Mutating a minibinder against a Methylobacterium NlpC/P60 domain protein

The target is an NlpC/P60 domain-containing protein from Methylobacterium, possibly a single domain of it: MHWSADYIGLPWQVGGLTRDGIACWGLARLVYAECLGIPVPDYAAAVPSLEERAEIAGIFAEATSSSGPWHEVGAADAAEFDILVFRRAGLAHHVGIAIGAGRMLHIDTGQDSCLVDYTAGRWASRLVGVYAHKARILDAVMAA

The starting design is a minibinder of 64 residues: SFTVSSLMIVAIDYYRLAKKGKVDEETLEKLKKAFKLLIKIAKNKKDKKKYEYYSKKLKELEKI

Predicted starting complex, target first:
């Protein structure tokens, strides 16, 4: 059974980090910890002030810089476990976890977690970046 | 999977951390293997500049 099956139907909760209530970065964090053993910070604030949003944006910009753990890849090169980052209203970015074949595991505000096709519909025009964790890229060399 | 460009960029990022003493022994061994692969690719493409560049960095890593 595909690993994503364990993460479908989780209830949404603002700022949530657990199976009892989870938000989009919390879901990515949970998957990375449980499936990959890789710690990922909570890059999102649930309902931030303008100052907190700027601070969170700066933290993610640093995390995706050359010194941070994330390496940007082309959208056509998105692979299983890569983080998909989307623009949305209200300034906060939305994220999902790629599972292959143009599909992602994600949780949207007020809805249970699910699998969706991000290459069409509302998310396709909003994709702003795809990020592979550098530890996974380096680990892939060991399997080669 | 990953592209050669992604591997090169990530390997150089980790090389910089290794030079600062900020990688553990396990990561250092993975990094050496990454540079060996990049050297093999550069050789197959007959890219002398990249071959020399990666070879120099591997030699430096082997001294850590």
């Amino acid at each position: 059974m595909h690993w994503s099956a364990d993460y479908i139907g989780l209830p949404w909760q603002v700022g949530g980090l657990t199976r009892d209530g989870i938000a989009c970065w919390g879901l990515a964090r949970l998957v990375y910890a449980e499936c990959l053993g890789i710690p990922v910070p909570d890059y999102a604030a649930a309902v931030p002030s303008l100052e907190e949003r700027a601070e969170i944006a700066g933290i993610f910009a640093e995390a995706t810089s050359s010194s941070g753990p994330w390496h940007e890849v082309g959208a056509a090169d998105a692979a299983e476990f890569d983080i998909l980052v989307f623009r949305r209203a209200g300034l906060a970015h939305h994220v999902g976890i790629a599972i292959g074949a143009g599909r992602m595991l994600h949780i949207d505000t007020g809805q249970d977690s699910c699998l969706v096709d991000y290459t069409a519909g509302r998310w396709a025009s909003r994709l702003v970046g795809v990020y592979a964790h550098k530890a996974r890229i380096l680990d892939a060399v060991m399997a080669a | 999977s990953f592209t050669v460009s992604s591997l090169m960029i990530v390997a150089i990022d980790y090389y910089r951390l290794a030079k600062k003493g900020k990688v553990d022994e396990e990561t250092l061994e993975k990094l050496k293997k990454a540079f060996k692969l990049l050297i093999k690719i550069a050789k197959n493409k007959k890219d002398k500049k990249k071959y020399e560049y990666y070879s120099k960095k591997l030699k430096e890593l082997e001294k850590i």

The site centers on a target helix running from Lys134 to Met142, which offers the hydrophobic side chains of Ile137, Leu138, Val141 and Met142 alongside the charges of Lys134 and Asp139. Nearby are His71 and Asp82, on strands, and loop residues such as Ser66 and Ala79. The binder meets this surface with its N-terminal loop and its first and second helices.

Nothing here is measured: every structure and every effect is a computed prediction. Each variant is made from, and compared with, the best design so far, called the working design.

With Leu31Phe, predicted affinity goes sharply down. Leu31, on the binder's second helix, only grazes the target's Leu138, and with phenylalanine there the binder has no reliable placement on the target. A light contact need not mean spare room: the rigid ring may crowd the interface or disturb the packing between the binder's own helices.

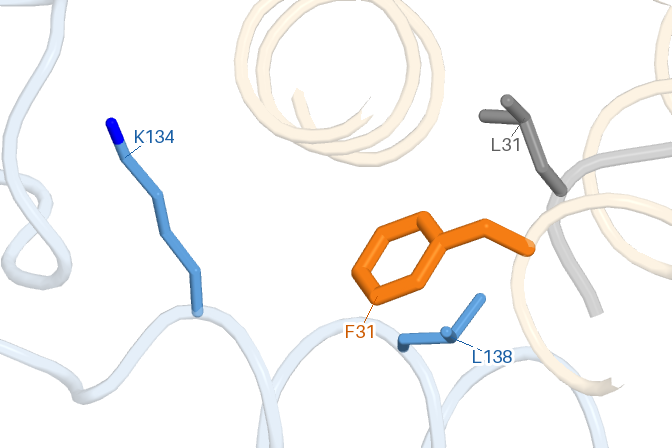
Leu31Phe near the target's Lys134 and Leu138, with the old side chain in gray, the new one in orange and target residues in blue. Here and below, any dashes link polar atoms that lie close in one sampled model; a bond that most other predictions lack is treated as absent in the text.

Lys30Phe, on the same helix, strongly disfavors binding in the prediction. Lys30 lies against the target's Leu138 and Met142 and forms a salt bridge with Asp139, whereas the variant yields no dependable complex. Lysine probably suits this spot because its carbon chain can cover hydrophobic residues while its charged tip reaches an acid. Phenylalanine offers only the hydrophobic part.

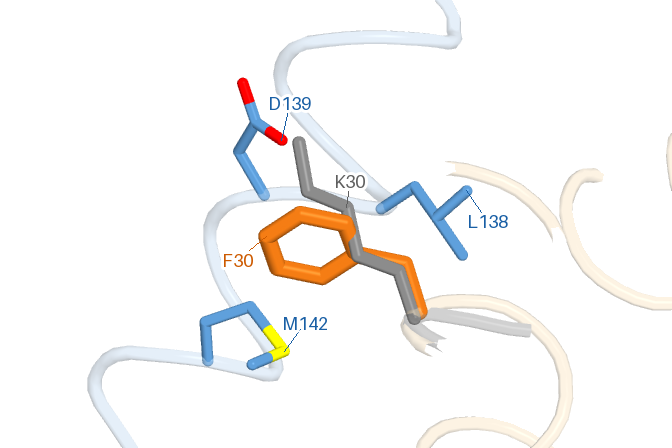
Lys30Phe, with the variant overlaid on the earlier design's pose, beside the target's Leu138, Asp139 and Met142.

Val10Leu is predicted to make binding much weaker. Val10, on the binder's first helix, nestles among the target's His71, Lys134 and Ile137. Leucine is only one carbon larger, yet the binding mode becomes uncertain, which suggests a space closely fitted to valine.

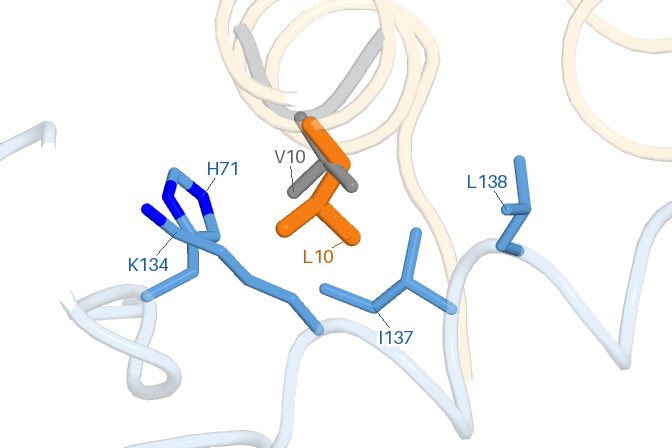
Val10Leu, with the variant overlaid on the earlier design's pose, among the target's His71, Lys134, Ile137 and Leu138.

In the Val10Ser + Leu31Phe variant, modelled recognition of the target is far poorer, and no convincing complex emerges. A small, polar serine would be expected to give up some of valine's packing against the target's His71, Lys134 and Ile137. However, Leu31Phe is already damaging alone, so this pair cannot tell us what serine itself costs.

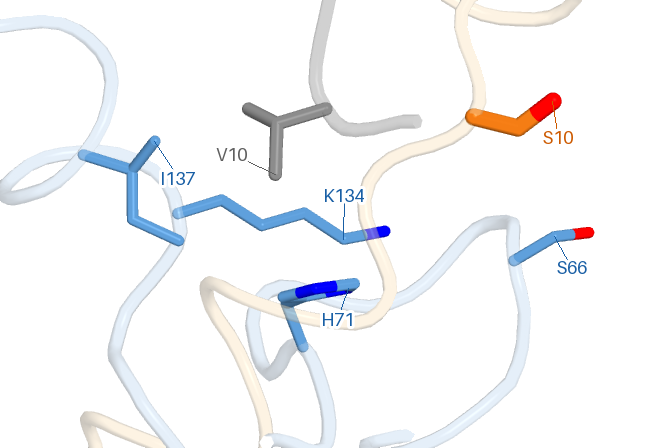
Val10Ser, with the variant overlaid on the earlier design's pose, near the target's Ser66, His71, Lys134 and Ile137.

With Arg16Glu, predicted affinity goes up. Neither arginine nor glutamate at this first-helix position keeps a steady contact with the target. Elsewhere, the binder's Lys33 actually loses its packing on Val141 and its hydrogen bond to the backbone of Met142, so the contacts do not explain the gain. The charge reversal might benefit the lysine-rich binder itself. This variant becomes the working design.

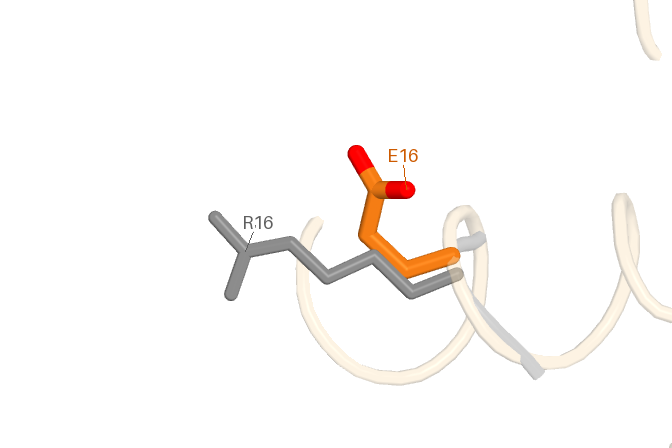
Arg16Glu, with no target residue near enough to be drawn.

Asp13Glu, on the first helix, is computed to disfavor binding heavily. Asp13 rests against the target's Ser66 and makes a salt bridge with Lys134. Glutamate keeps the charge, but the binder no longer settles into a clear position. The extra methylene may put the carboxylate in an awkward place, a reminder that a conservative substitution need not be a safe one.

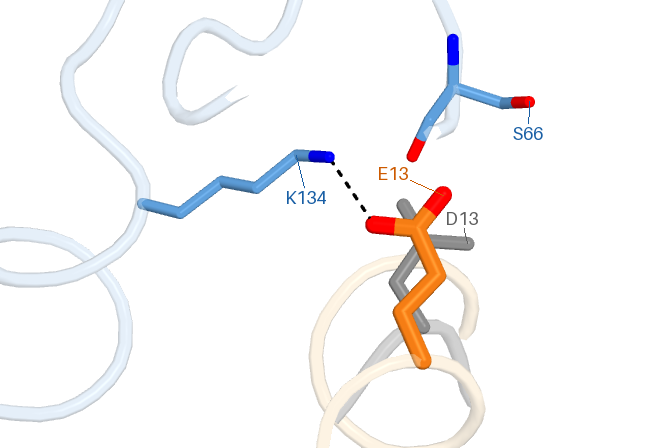
Asp13Glu beside the target's Ser66 and Lys134.

Val10Ile makes predicted binding much weaker. Isoleucine retains the branched shape that valine presents to the target's His71, Lys134 and Ile137, adding just a methyl group, and still the complex cannot be placed with confidence. Taken with the leucine result, this points to size as the likely limit.

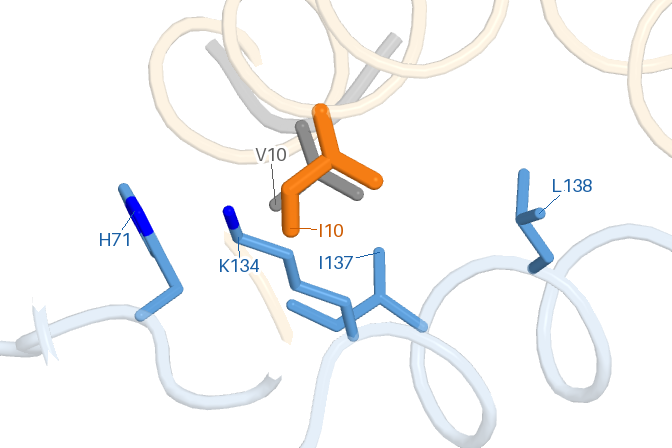
Val10Ile among the target's His71, Lys134, Ile137 and Leu138.

In the Lys33Tyr variant, predicted recognition of the target is essentially intact. Lys33, on the second helix, now leans only on the target's Met142, and tyrosine covers both Met142 and Val141. This position at the end of the target helix seems to have room for a ring, but the added contact brings no clear benefit, so lysine stays.

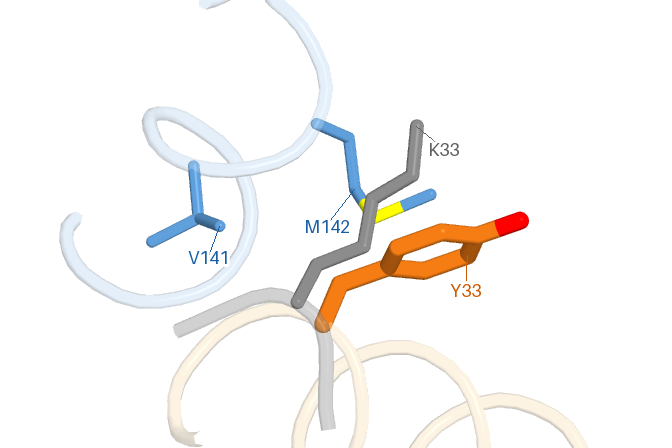
Lys33Tyr against the target's Val141 and Met142.

With Thr3Ser, predicted affinity stays about flat. Neither residue holds a lasting contact with the target from this spot in the binder's N-terminal loop, so removing a methyl group presumably changes little at the interface. The working design keeps threonine.

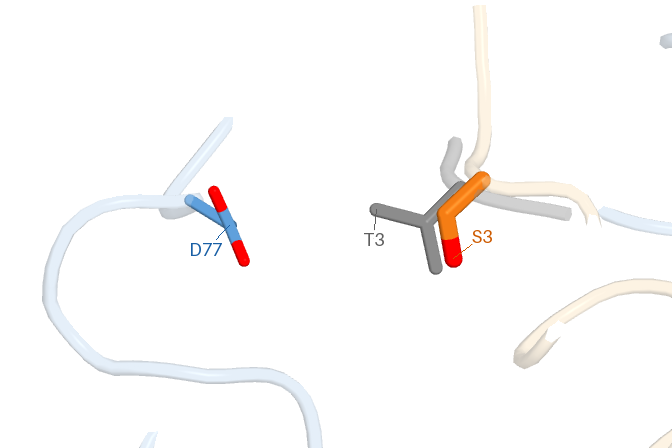
Thr3Ser with the target's Asp77.

Asp13Tyr has a roughly neutral influence on modelled binding. The Ser66 contact and the salt bridge disappear, and the ring instead lies along the target's Ser67, Gly68, Pro69 and Lys134. Elsewhere, the binder's Tyr14 gains packing on Ala135, Lys33 recovers its Val141 contact and its hydrogen bond to the Met142 backbone, and Val10 loses touch with His71.

The salt bridge therefore looks replaceable when new packing compensates, something glutamate presumably cannot supply. With no net gain, Asp13 stays.

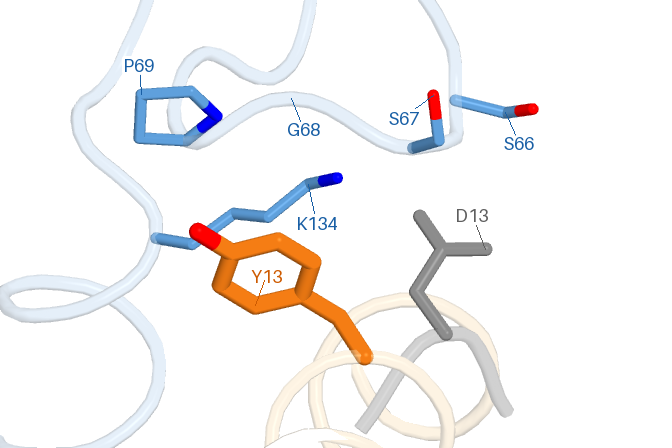
Asp13Tyr alongside the target's Ser66, Ser67, Gly68, Pro69 and Lys134.

Ser6Arg is expected to make binding much weaker. Ser6, on the first helix, hydrogen-bonds to the target's His71 and packs against it, while the arginine variant has no well-defined bound position. A long, positively charged side chain is probably a poor match for a spot where a short one already reaches the histidine.

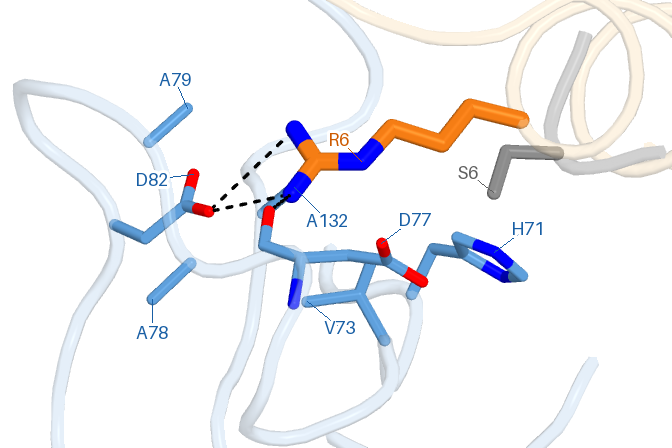
Ser6Arg near the target's His71, Val73, Asp77, Ala78, Ala79, Asp82 and Ala132.

In the Ser1Glu variant, computed recognition of the target is about the same. The binder's first residue goes from having no stable contact to brushing the target's Ala79. An alanine side chain offers a carboxylate no partner, and a chain end is likely to be mobile anyway. The mutation is not kept.

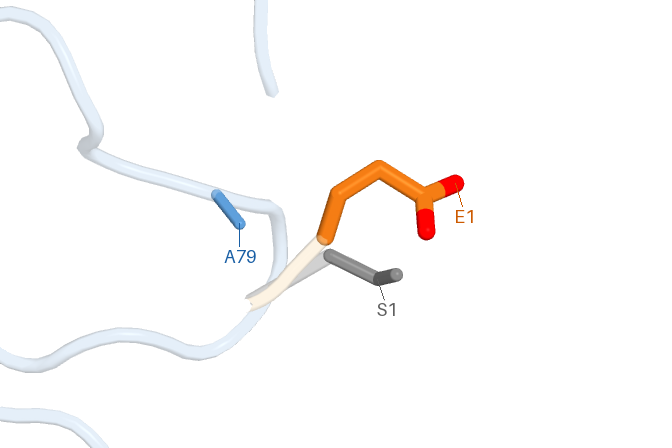
Ser1Glu beside the target's Ala79.

With Leu31Phe, now made in the design carrying Glu16, predicted affinity falls steeply. As before, leucine's glancing contact with the target's Leu138 gives way to an unreliable complex. Seeing this in both backgrounds strengthens the inference that the ring itself fits poorly here.

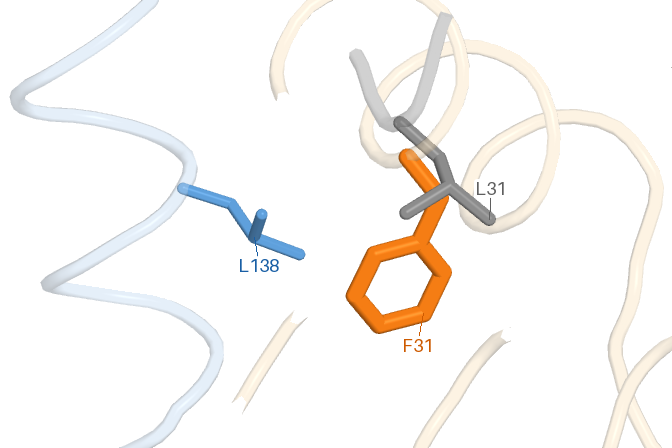
Leu31Phe next to the target's Leu138.

Phe2Tyr + Ile9Ala favors binding to the target in the prediction. In the working design, Phe2 of the binder's N-terminal loop rests on the target's Ala140. Tyr2 instead packs against Ala79, Ala132 and Ile137 and forms a hydrogen bond with Asp82. Tyrosine suits such a surface, with a ring for the hydrophobic residues and a hydroxyl for the acid.

Meanwhile, shortening Ile9 on the first helix reduces its packing on the target's His71 to a faint touch. The tyrosine contacts are the more visible explanation, but neither mutation is tested alone, so the gain belongs to the pair. Both enter the working design.

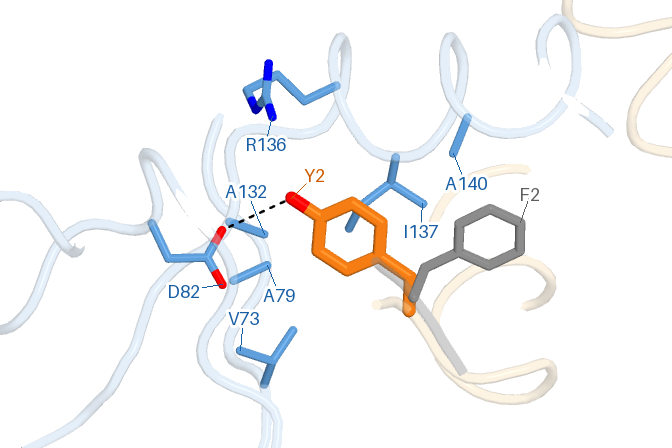
Phe2Tyr among the target's Val73, Ala79, Asp82, Ala132, Arg136, Ile137 and Ala140.

Ser6Asp makes predicted binding stronger. By this stage Ser6 retains only its hydrogen bond to the target's His71. Aspartate keeps that bond and also packs against the histidine, while the binder's Tyr2 picks up a contact with Val73. A short carboxylate is a natural acceptor for a histidine NH, which may be why it helps where arginine does harm. Asp6 is carried forward.

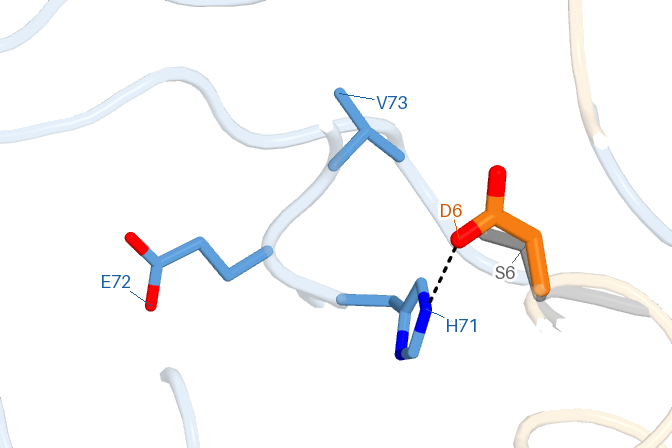
Ser6Asp beside the target's His71, Glu72 and Val73.

In the Val10Phe variant, predicted recognition of the target is far poorer. Valine's packing against the target's His71, Lys134 and Ile137 is replaced by no trustworthy arrangement at all. This is consistent with a space too tight even for leucine or isoleucine.

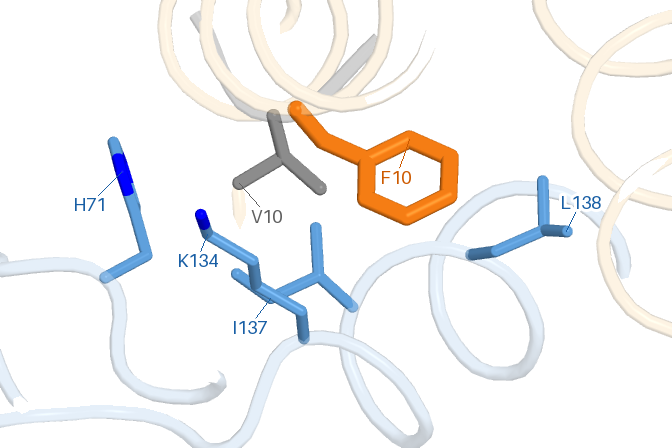
Val10Phe among the target's His71, Lys134, Ile137 and Leu138.

With Lys33Phe + Ala34Val, predicted affinity goes down. Both second-helix positions gain contacts: Phe33 adds the target's Val141 to Met142, and Val34 adds Leu138 to Val141. More contact is evidently not always a better fit. The earlier tolerance of tyrosine at position 33 casts some suspicion on Val34, which is bulkier and less helix-friendly than alanine, but this variant cannot separate the two. Neither is kept.

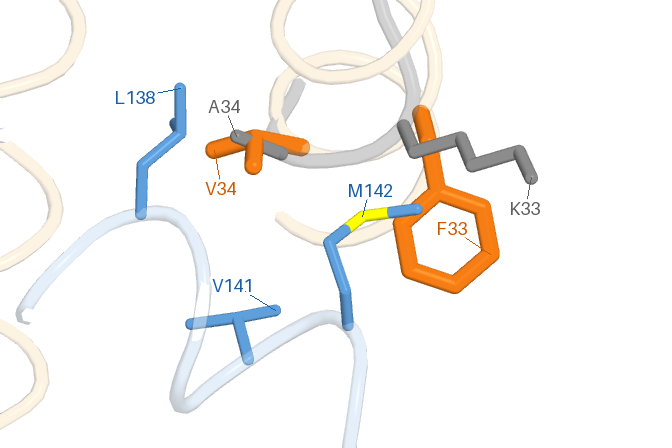
Lys33Phe + Ala34Val against the target's Leu138, Val141 and Met142.

Lys36Arg has an approximately neutral influence on predicted binding. It swaps one positive side chain for another at a second-helix position where neither engages the target consistently. The working design is unchanged.

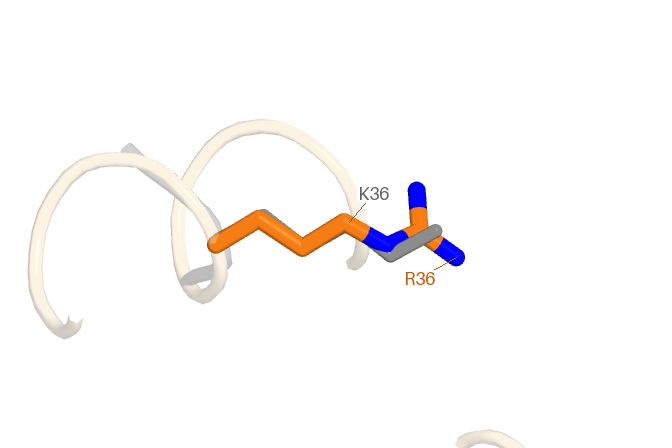
Lys36Arg, with no target residue close enough to be shown.

The best design overall carries Phe2Tyr + Ser6Asp + Ile9Ala + Arg16Glu. It is predicted to bind far better than the starting design, with a confidently modelled interface: SYTVSDLMAVAIDYYELAKKGKVDEETLEKLKKAFKLLIKIAKNKKDKKKYEYYSKKLKELEKI

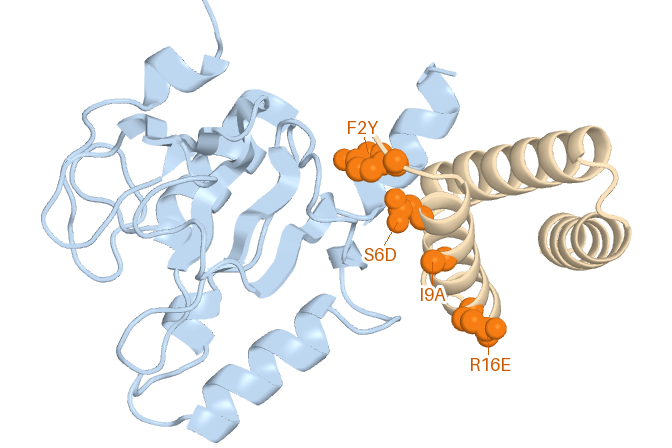
The whole final complex, with the target in pale blue, the binder in pale orange and the side chains that differ from the start as orange spheres.

The predictions favor a binder that covers the hydrophobic face of the target helix with closely sized side chains and places polar groups around its edges. Valine is preferred at binder position 10, against the target's His71, Lys134 and Ile137. Lysine at 30 spans Leu138 and Met142 and pairs with Asp139. Leu7 and Ala34 cover Val141, and Tyr14 packs on Lys134 and Leu138 while hydrogen-bonding to the Ala135 backbone, although none of these binder residues is tested on its own.

Toward the binder's N-terminus, the predictions favor a short acidic residue at 6 for the target's His71, and tyrosine at 2, reaching Asp82 and its hydrophobic neighbors, together with alanine at 9. Glutamate at 16 is also favored, for reasons the contacts do not reveal. Position 13 accepts either aspartate for a salt bridge with Lys134 or tyrosine for packing along the adjacent target loop. Position 33 takes lysine or tyrosine, and the changes tried at 1, 3 and 36 matter little.

The predictions argue against side chains larger than valine at 10, phenylalanine at 30 or 31, arginine at 6, glutamate at 13, and phenylalanine at 33 combined with valine at 34. On this target, they favor matching the length and polarity of each side chain over simply adding hydrophobic bulk.